Mutations in a minibinder against a Sphingomonas BLUF domain-containing protein

The target is a BLUF domain-containing protein from Sphingomonas, possibly one domain of it.

Target sequence: MLRICYTSQATDAGNPGQLLAITEASWELNRLAGITGLLLFDGRRFLQALEGPDAAVADCYGRIARDERHFDIRVIFNTAIARREFGDWSMRRRLLDQTRREAFRQTVMGDVAGVSDMHLRAFFVGFAALGEQ

Starting binder sequence: MRRYKEYDFGNFVIRRYVEESEDSVKLYAVIFKRDENGNLYMVAAALAEGKKLDEEVKKEFIKKLEKLAKNPKFSEELREAIKKFIEELKKQ

Structure prediction before any mutation:
């Protein structure tokens, strides 16, 4: 199995409709292909982990990399894995509500509480904390 | 409660957080690279957890950072910034 984790920037920052459109277009295809993961959107940036069969994950990432609704795509992890970290559910999605930033943080902390890979967990925790002053 | 401090090492900025609750603590850092336009983007992170803010969780956090500083996929410049950050933490 393969895990790919990447960050990117939304082409139309601050538009929550971009996350909805991206996730709905890929949701059923990802589920049928056996892809699991977590997708975060903070109003400007995406962070996503994708896990599953090697070919399915590579094909899914290929479509994501060509999507013009985001840019500045940076791969953080591209690794062979023996087991999933997000296998209990399909692609989970979390959007930051700017008026409830602490609720977003706590939700993400819960989502990754069972993640055994420290670097993977730390990246999601850190992303959810961005913009705090 | 949660608090953080920034450490600026030129091409890299590291934001270190301390998050405490009744029976847990999290020490974590987000490491940013500064691009040619001055924009920051995440390139690495580290996390240690414990029951309280004590020497055990601090040692574990440094150990995680030391492992991160040895990552062969990182640039030499990034590894050096992490080492400087570790030195700053040991002074405190």
């Amino acid at each position: 199995m393969l895990r790919i984790c990447y960050t990117s920037q939304a082409t139309d920052a601050g538009n929550p409709g971009q996350l909805l459109a991206i996730t709905e277009a890929s949701w059923e295809l990802n589920r049928l292909a056996g892809i699991t993961g977590l997708l975060l959107f903070d109003g400007r940036r995406f962070l996503q982990a994708l896990e599953g069969p090697d070919a399915a994950v590579a094909d899914c990432y290929g479509r994501i990399a060509r999507d013009e609704r985001h840019f500045d795509i940076r791969v953080i992890f591209n690794t062979a894995i023996a087991r999933r970290e997000f296998g209990d559910w399909s692609m989970r999605r979390r959007l930051l509500d700017q008026t409830r930033r602490e609720a977003f943080r706590q939700t993400v902390m819960g989502d990754v509480a069972g993640v055994s890979d420290m670097h993977l967990r730390a990246f999601f925790v850190g992303f959810a904390a961005l913009g705090e002053q | 409660m949660r608090r953080y401090k920034e450490y600026d090492f030129g091409n890299f900025v590291i934001r270190r957080y301390v998050e405490e609750s009744e029976d847990s603590v999290k020490l974590y850092a987000v490491i940013f690279k500064r691009d040619e336009n001055g924009n920051l983007y995440m390139v690495a992170a580290a996390l240690a957890e414990g029951k309280k803010l004590d020497e055990e969780v601090k040692k574990e956090f440094i150990k995680k950072l030391e492992k991160l500083a040895k990552n062969p996929k990182f640039s030499e410049e990034l590894r050096e910034a992490i080492k400087k950050f570790i030195e700053e933490l040991k002074k405190q």

All structures here are predicted, and every change in binding is a computational model's assessment of them, not a measurement.

The first variant is M42->V, on the binder's fourth strand, where methionine lies against target residues F123, F127 and L130. Predicted binding is reduced, so M42 stays. The model cannot place this variant reliably. Valine is also hydrophobic, but it is short and branched, and probably cannot reach across the patch as methionine does.

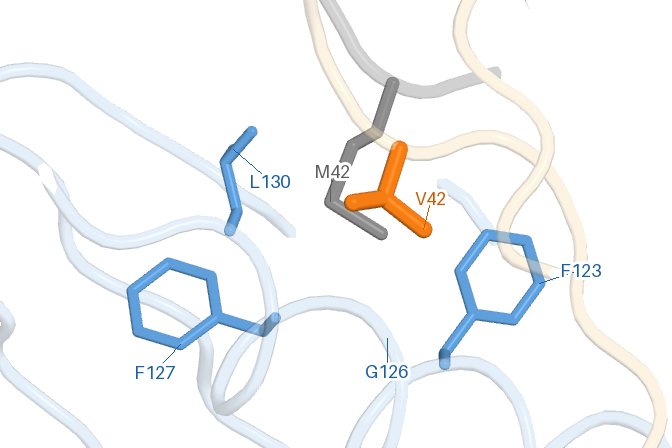
M42->V is shown with the old side chain in gray, the new one in orange, and target residues F123, G126, F127 and L130 in blue. Each close-up shows one of several predicted models, with close polar atoms joined by dashes; a bond that most other predictions lack is treated as absent in the text.

R2->S changes a binder loop residue that forms a salt bridge with target E132 and rests against the similarly charged target R105. The variant ranks lower than the starting design and is dropped. Its binding position is uncertain. Serine removes a possible repulsion, but may be too small to keep contact with either neighbor.

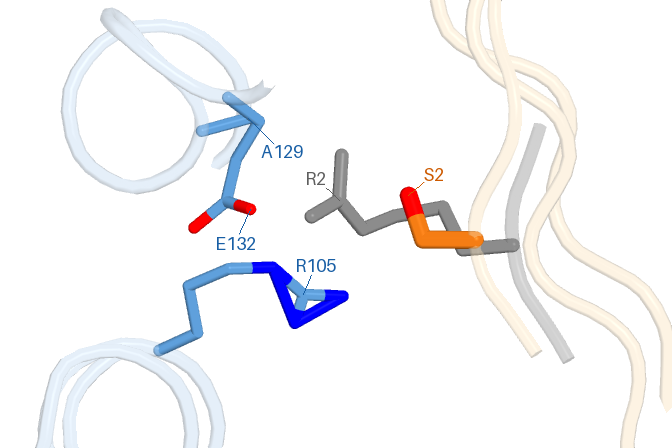
R2->S is overlaid on the earlier design's pose, beside target R105, A129 and E132.

N39->R alters a fourth-strand residue that has no consistent contact with the target. Predicted binding is greatly improved, and this becomes the best design so far. R39 only grazes target Q9 and F71. Elsewhere, binder E19 and D35 come near the like charges of target E102 and D72, respectively, and binder L47 loses contact with target R121. These changes do not explain the gain.

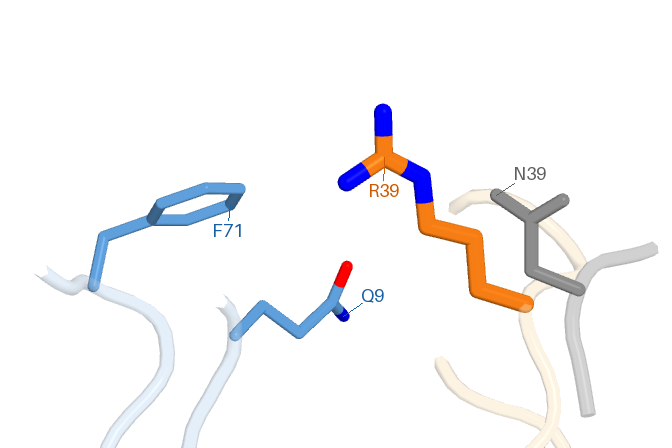
N39->R is shown with target Q9 and F71.

F32->Y on the third strand is combined with Y41->W, M42->F and L47->V on the fourth. Beforehand, F32 touches target L130, Y41 hydrogen-bonds to target R74, M42 covers the hydrophobic patch, and L47 meets target A122. The variant scores far below the best design so far and is discarded. No dependable complex emerges. The larger aromatic groups may crowd the interface, but no single mutation can be blamed.

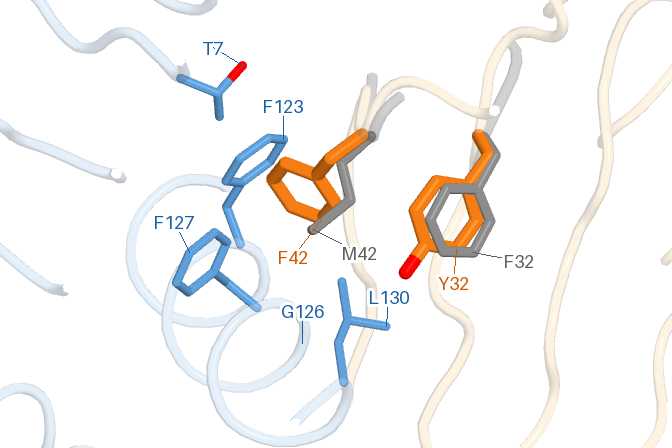
M42->F and F32->Y are overlaid on the earlier pose, with target T7, F123, G126, F127 and L130.

E49->Q removes the charge from a fourth-strand glutamate that forms a salt bridge with target R121. Predicted binding is sharply reduced, and E49 is retained. The model finds no convincing placement for the variant. Since glutamine is nearly the same size as glutamate, the charge pair probably matters in this version of the binder.

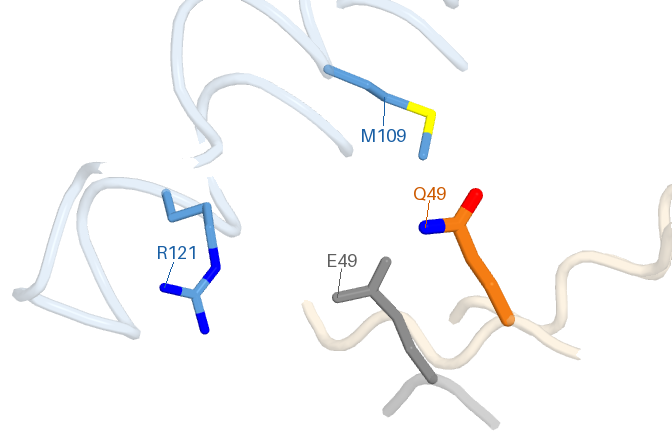
E49->Q appears beside target M109 and R121.

On the second strand, E19->L replaces a residue that makes a salt bridge with target R105 while sitting near the negative charge of target E102. This variant ranks far lower and is set aside. Its docking is unresolved. Leucine may give up the attraction to R105 without offering a suitable contact in exchange.

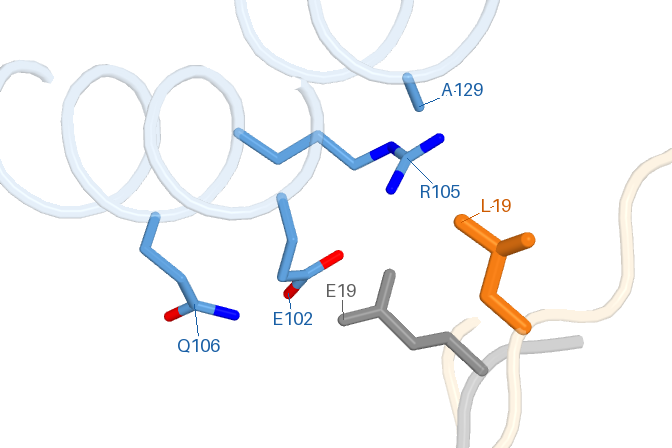
E19->L is shown among target E102, R105, Q106 and A129.

K64->Q falls in the binder's first helix, where lysine makes only glancing contact with target M118. The modelled interface improves, and Q64 is carried forward with R39. Glutamine touches M118 just as lightly. However, binder R2 gains a salt bridge with target E102, binder L47 regains target R121, and binder D35 no longer sits close to target D72. The benefit may come from this wider adjustment.

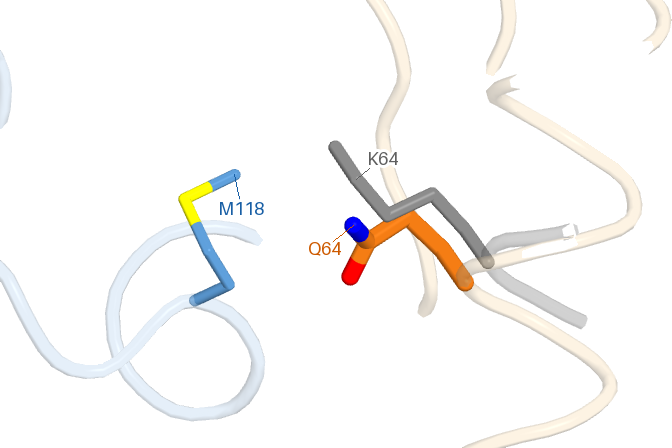
K64->Q is shown next to target M118.

A44->L enlarges a fourth-strand residue that brushes target F123. The modelled interface deteriorates severely, so alanine stays. Leucine makes no more contact with F123 than alanine does, and the neighboring binder A45 loses its own contact with that ring. The added bulk probably disturbs how the strand sits against the target helix.

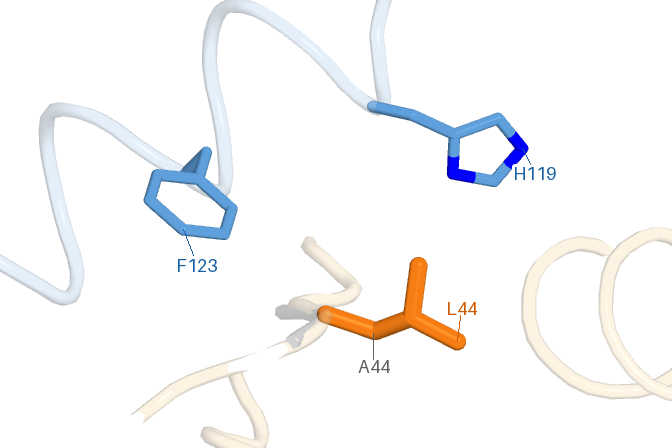
A44->L appears with target H119 and F123.

E49->Q is tried again, now in the design carrying Q64, where E49 still pairs with target R121. It scores below the best design so far and is not kept. Q49 makes only marginal contact with R121, and the salt bridge between binder R2 and target E102 also disappears. Weaker electrostatic attraction is a plausible cause.

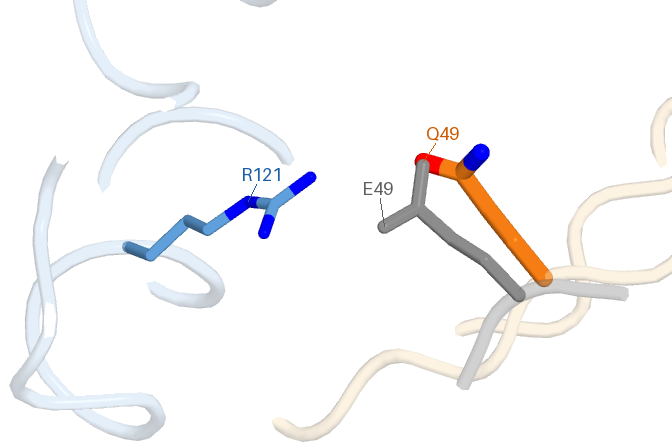
E49->Q is shown with target R121.

A45->T changes a fourth-strand alanine nestled against target A122 and F123. The mutation is expected to hurt binding greatly and is rejected. The prediction does not settle on a bound arrangement. A space that suits a methyl group may have no room for threonine's branch and no partner for its hydroxyl.

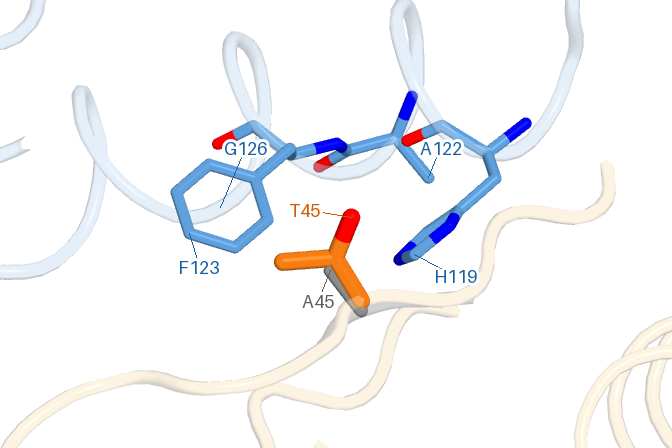
A45->T is superimposed on the earlier pose, with target H119, A122, F123 and G126.

The next variant joins three third-strand mutations, K26->I, Y28->Q and V30->I, with E49->Q. Before the change, K26 contacts target M109, Y28 lies over target V125 and A129, V30 meets target G126, and E49 pairs with target R121. Predicted binding is improved, and all four mutations enter the best design so far.

I26 keeps the M109 contact, I30 reaches target L130 as well as G126, Q28 only skims the helix, and Q49 hydrogen-bonds to R121. Binder Y17 gains a hydrogen bond to target Q133, and binder Q64 settles against target M118. In exchange, binder R2 loses its salt bridge to target E102 and its packing with target R105, and binder M42 loses L130. The isoleucines plausibly suit this hydrophobic surface, but the credit cannot be divided. Since E49->Q alone ranks lower both times, it may simply be tolerated in this company.

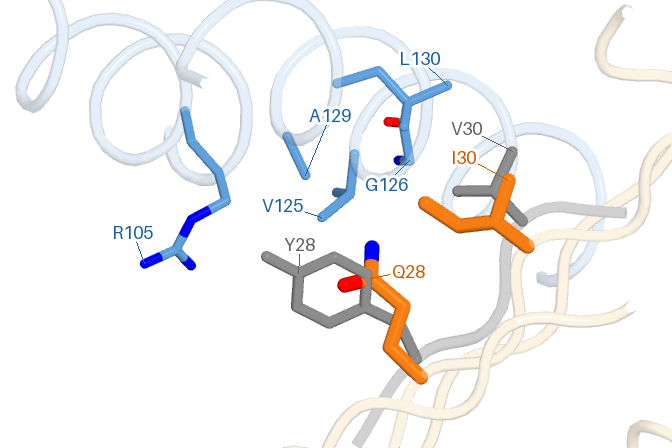
Y28->Q and V30->I are shown with target R105, V125, G126, A129 and L130.

F74->L alters a binder loop residue whose ring rests against target H119. The variant ranks lower, and F74 remains. Leucine hardly reaches the histidine, which suggests that the broad aromatic ring supplies contact a smaller aliphatic group cannot.

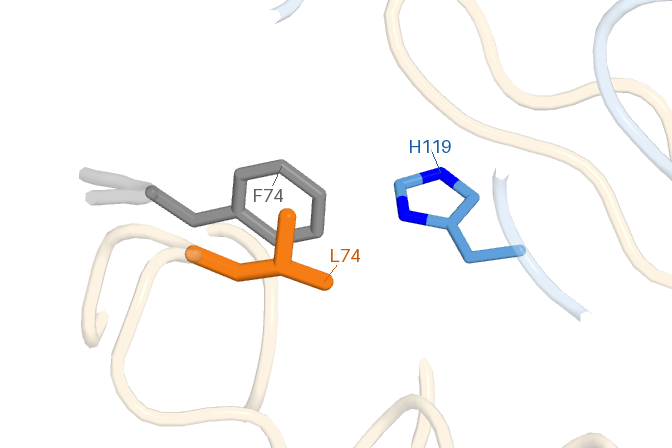
F74->L appears beside target H119.

E19->I, Y41->R, A45->N and L47->M are made together in the binder's sheet. E19 pairs with target R105, Y41 hydrogen-bonds to target R74, A45 touches target A122, and L47 contacts target A122 and V125. Predicted binding is greatly reduced, and none is kept. The model gives no trustworthy geometry. An arginine facing R74 could be repelled, and asparagine could crowd position 45, but the effects are not separated.

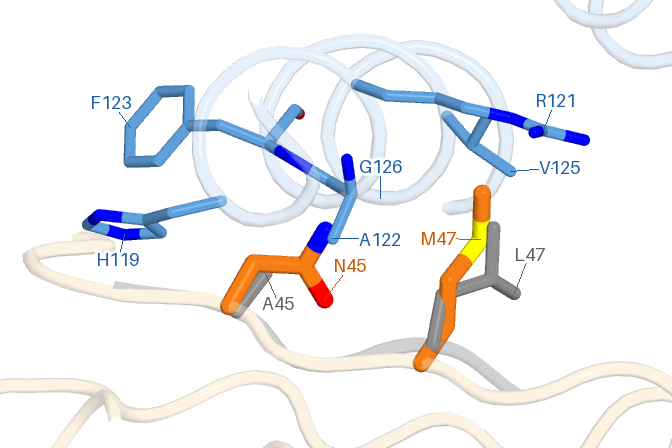
A45->N and L47->M are overlaid on the earlier pose, with target H119, R121, A122, F123, V125 and G126.

R2->I returns to the binder's loop arginine, whose only notable interaction is now its proximity to the positive charge of target R105. Predicted binding is essentially unchanged, and R2 stays. Isoleucine lies against target R105 and E132. Binder Q28 gains a hydrogen bond to R105, binder M42 recovers target L130, and binder A45 gains a backbone hydrogen bond with target H119, while binder Q64 loses target M118. Taken with the serine result, this suggests that size matters more than charge here, although the two are tested in different designs.

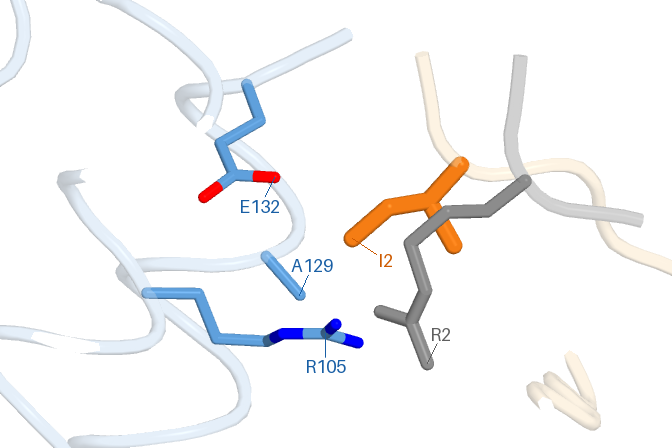
R2->I is shown with target R105, A129 and E132.

M42->K replaces the fourth-strand methionine, which now contacts target F123, G126 and F127. The variant scores far below the best design so far and is dropped. Its position on the target cannot be established. Lysine is long and flexible like methionine, so the likely cost is burying a charge against the phenylalanines.

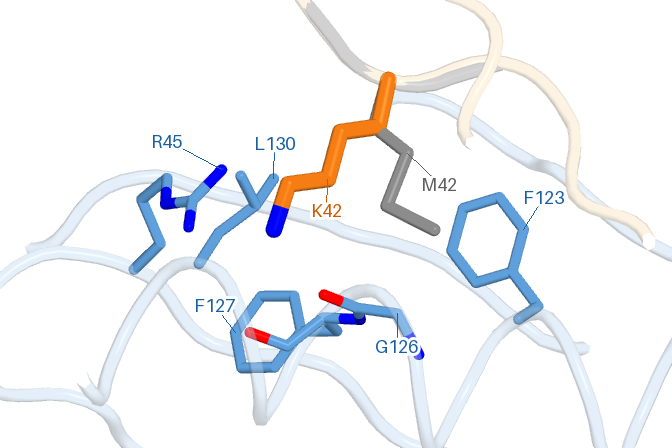
M42->K is superimposed on the earlier pose, with target R45, F123, G126, F127 and L130.

L47->E changes the fourth-strand leucine that sits against target A122 and V125. The modelled interface deteriorates, so leucine is retained. E47 forms a salt bridge with target R121 and keeps A122, and binder Q64 gains a backbone hydrogen bond with target H119. However, the V125 contact goes, along with the interactions of binder Y17, I26 and Q49 with target Q133, M109 and R121, respectively. The new charge pair apparently does not repay those losses.

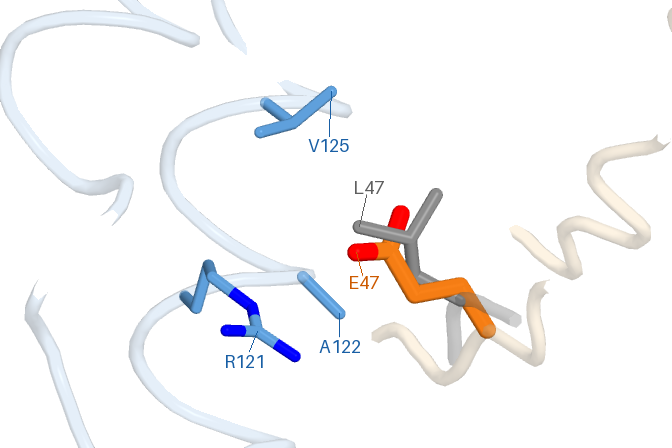
L47->E appears with target R121, A122 and V125.

Another variant combines E19->Y, Y41->L and L47->F in the sheet with N71->R in a loop. E19 pairs with target R105, Y41 bonds to target R74, L47 meets target A122 and V125, and N71 lightly touches target H119. The combination ranks far lower and is discarded. Its contacts cannot be read with confidence. Losing the tyrosine's hydrogen bond or crowding position 47 could contribute, though neither is tested alone.

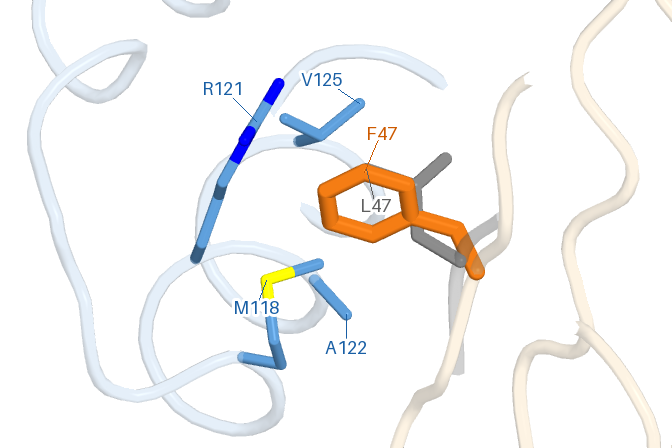
L47->F is overlaid on the earlier pose, beside target M118, R121, A122 and V125.

E19->W puts an aromatic residue in place of the second-strand glutamate that pairs with target R105. The variant scores about level with the best design so far, which keeps E19. Tryptophan lies against R105, binder M42 regains target L130, and binder R2 is no longer close to R105. An indole ring can interact favorably with arginine, so it may substitute for the salt bridge in a way that leucine, in an earlier design, does not.

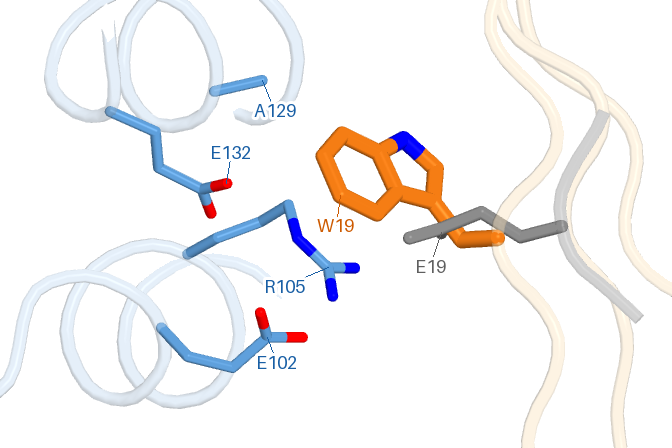
E19->W is shown among target E102, R105, A129 and E132.

The best design overall carries K26->I, Y28->Q, V30->I, N39->R, E49->Q and K64->Q. It ranks far above the starting design, and its interface is predicted with confidence.

Final binder sequence: MRRYKEYDFGNFVIRRYVEESEDSVILQAIIFKRDENGRLYMVAAALAQGKKLDEEVKKEFIKQLEKLAKNPKFSEELREAIKKFIEELKKQ

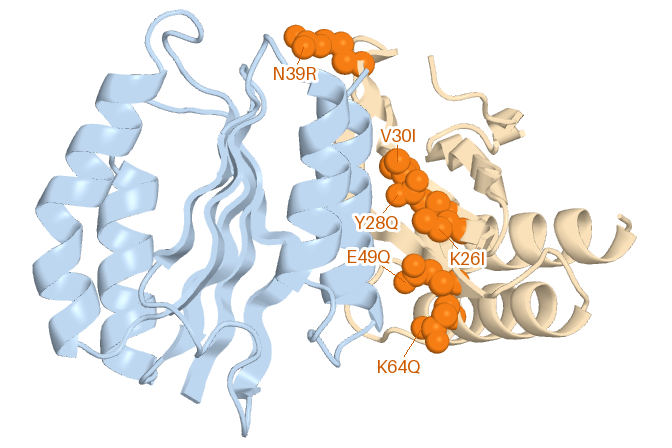
The whole final complex is shown with the target in pale blue, the binder in pale orange, and side chains that differ from the start as orange spheres.

The predictions favor a binder that lays a largely hydrophobic sheet against the target helix running from M118 to E132. At its center, they prefer a flexible, uncharged methionine at binder position 42 against target F123, G126 and F127, small alanines at 44 and 45, and leucine at 47 against target A122 and V125. Binder I26, I30 and F32 extend this surface to target M109 and L130, though none is tested alone. Target H119 is met by binder L68 and F74, with the aromatic ring preferred over leucine at 74.

Around this center, the favored design gives the target's arginines partners. Target R105 accepts glutamate or tryptophan at binder position 19, and target R74 hydrogen-bonds with binder Y41. Target R121 pairs with glutamate at 49, or with glutamine when the third-strand mutations accompany it. Binder Y17 adds a hydrogen bond to target Q133, as binder K73 does to target T79 and the backbone of N78. Binder R39 and Q64 are expected to help despite little direct contact when introduced, and position 2 accepts arginine or isoleucine. The predictions argue against enlarging binder positions 44 or 45, charging 42 or 47, placing leucine at 19, and trimming side chains to serine at 2, valine at 42 or leucine at 74.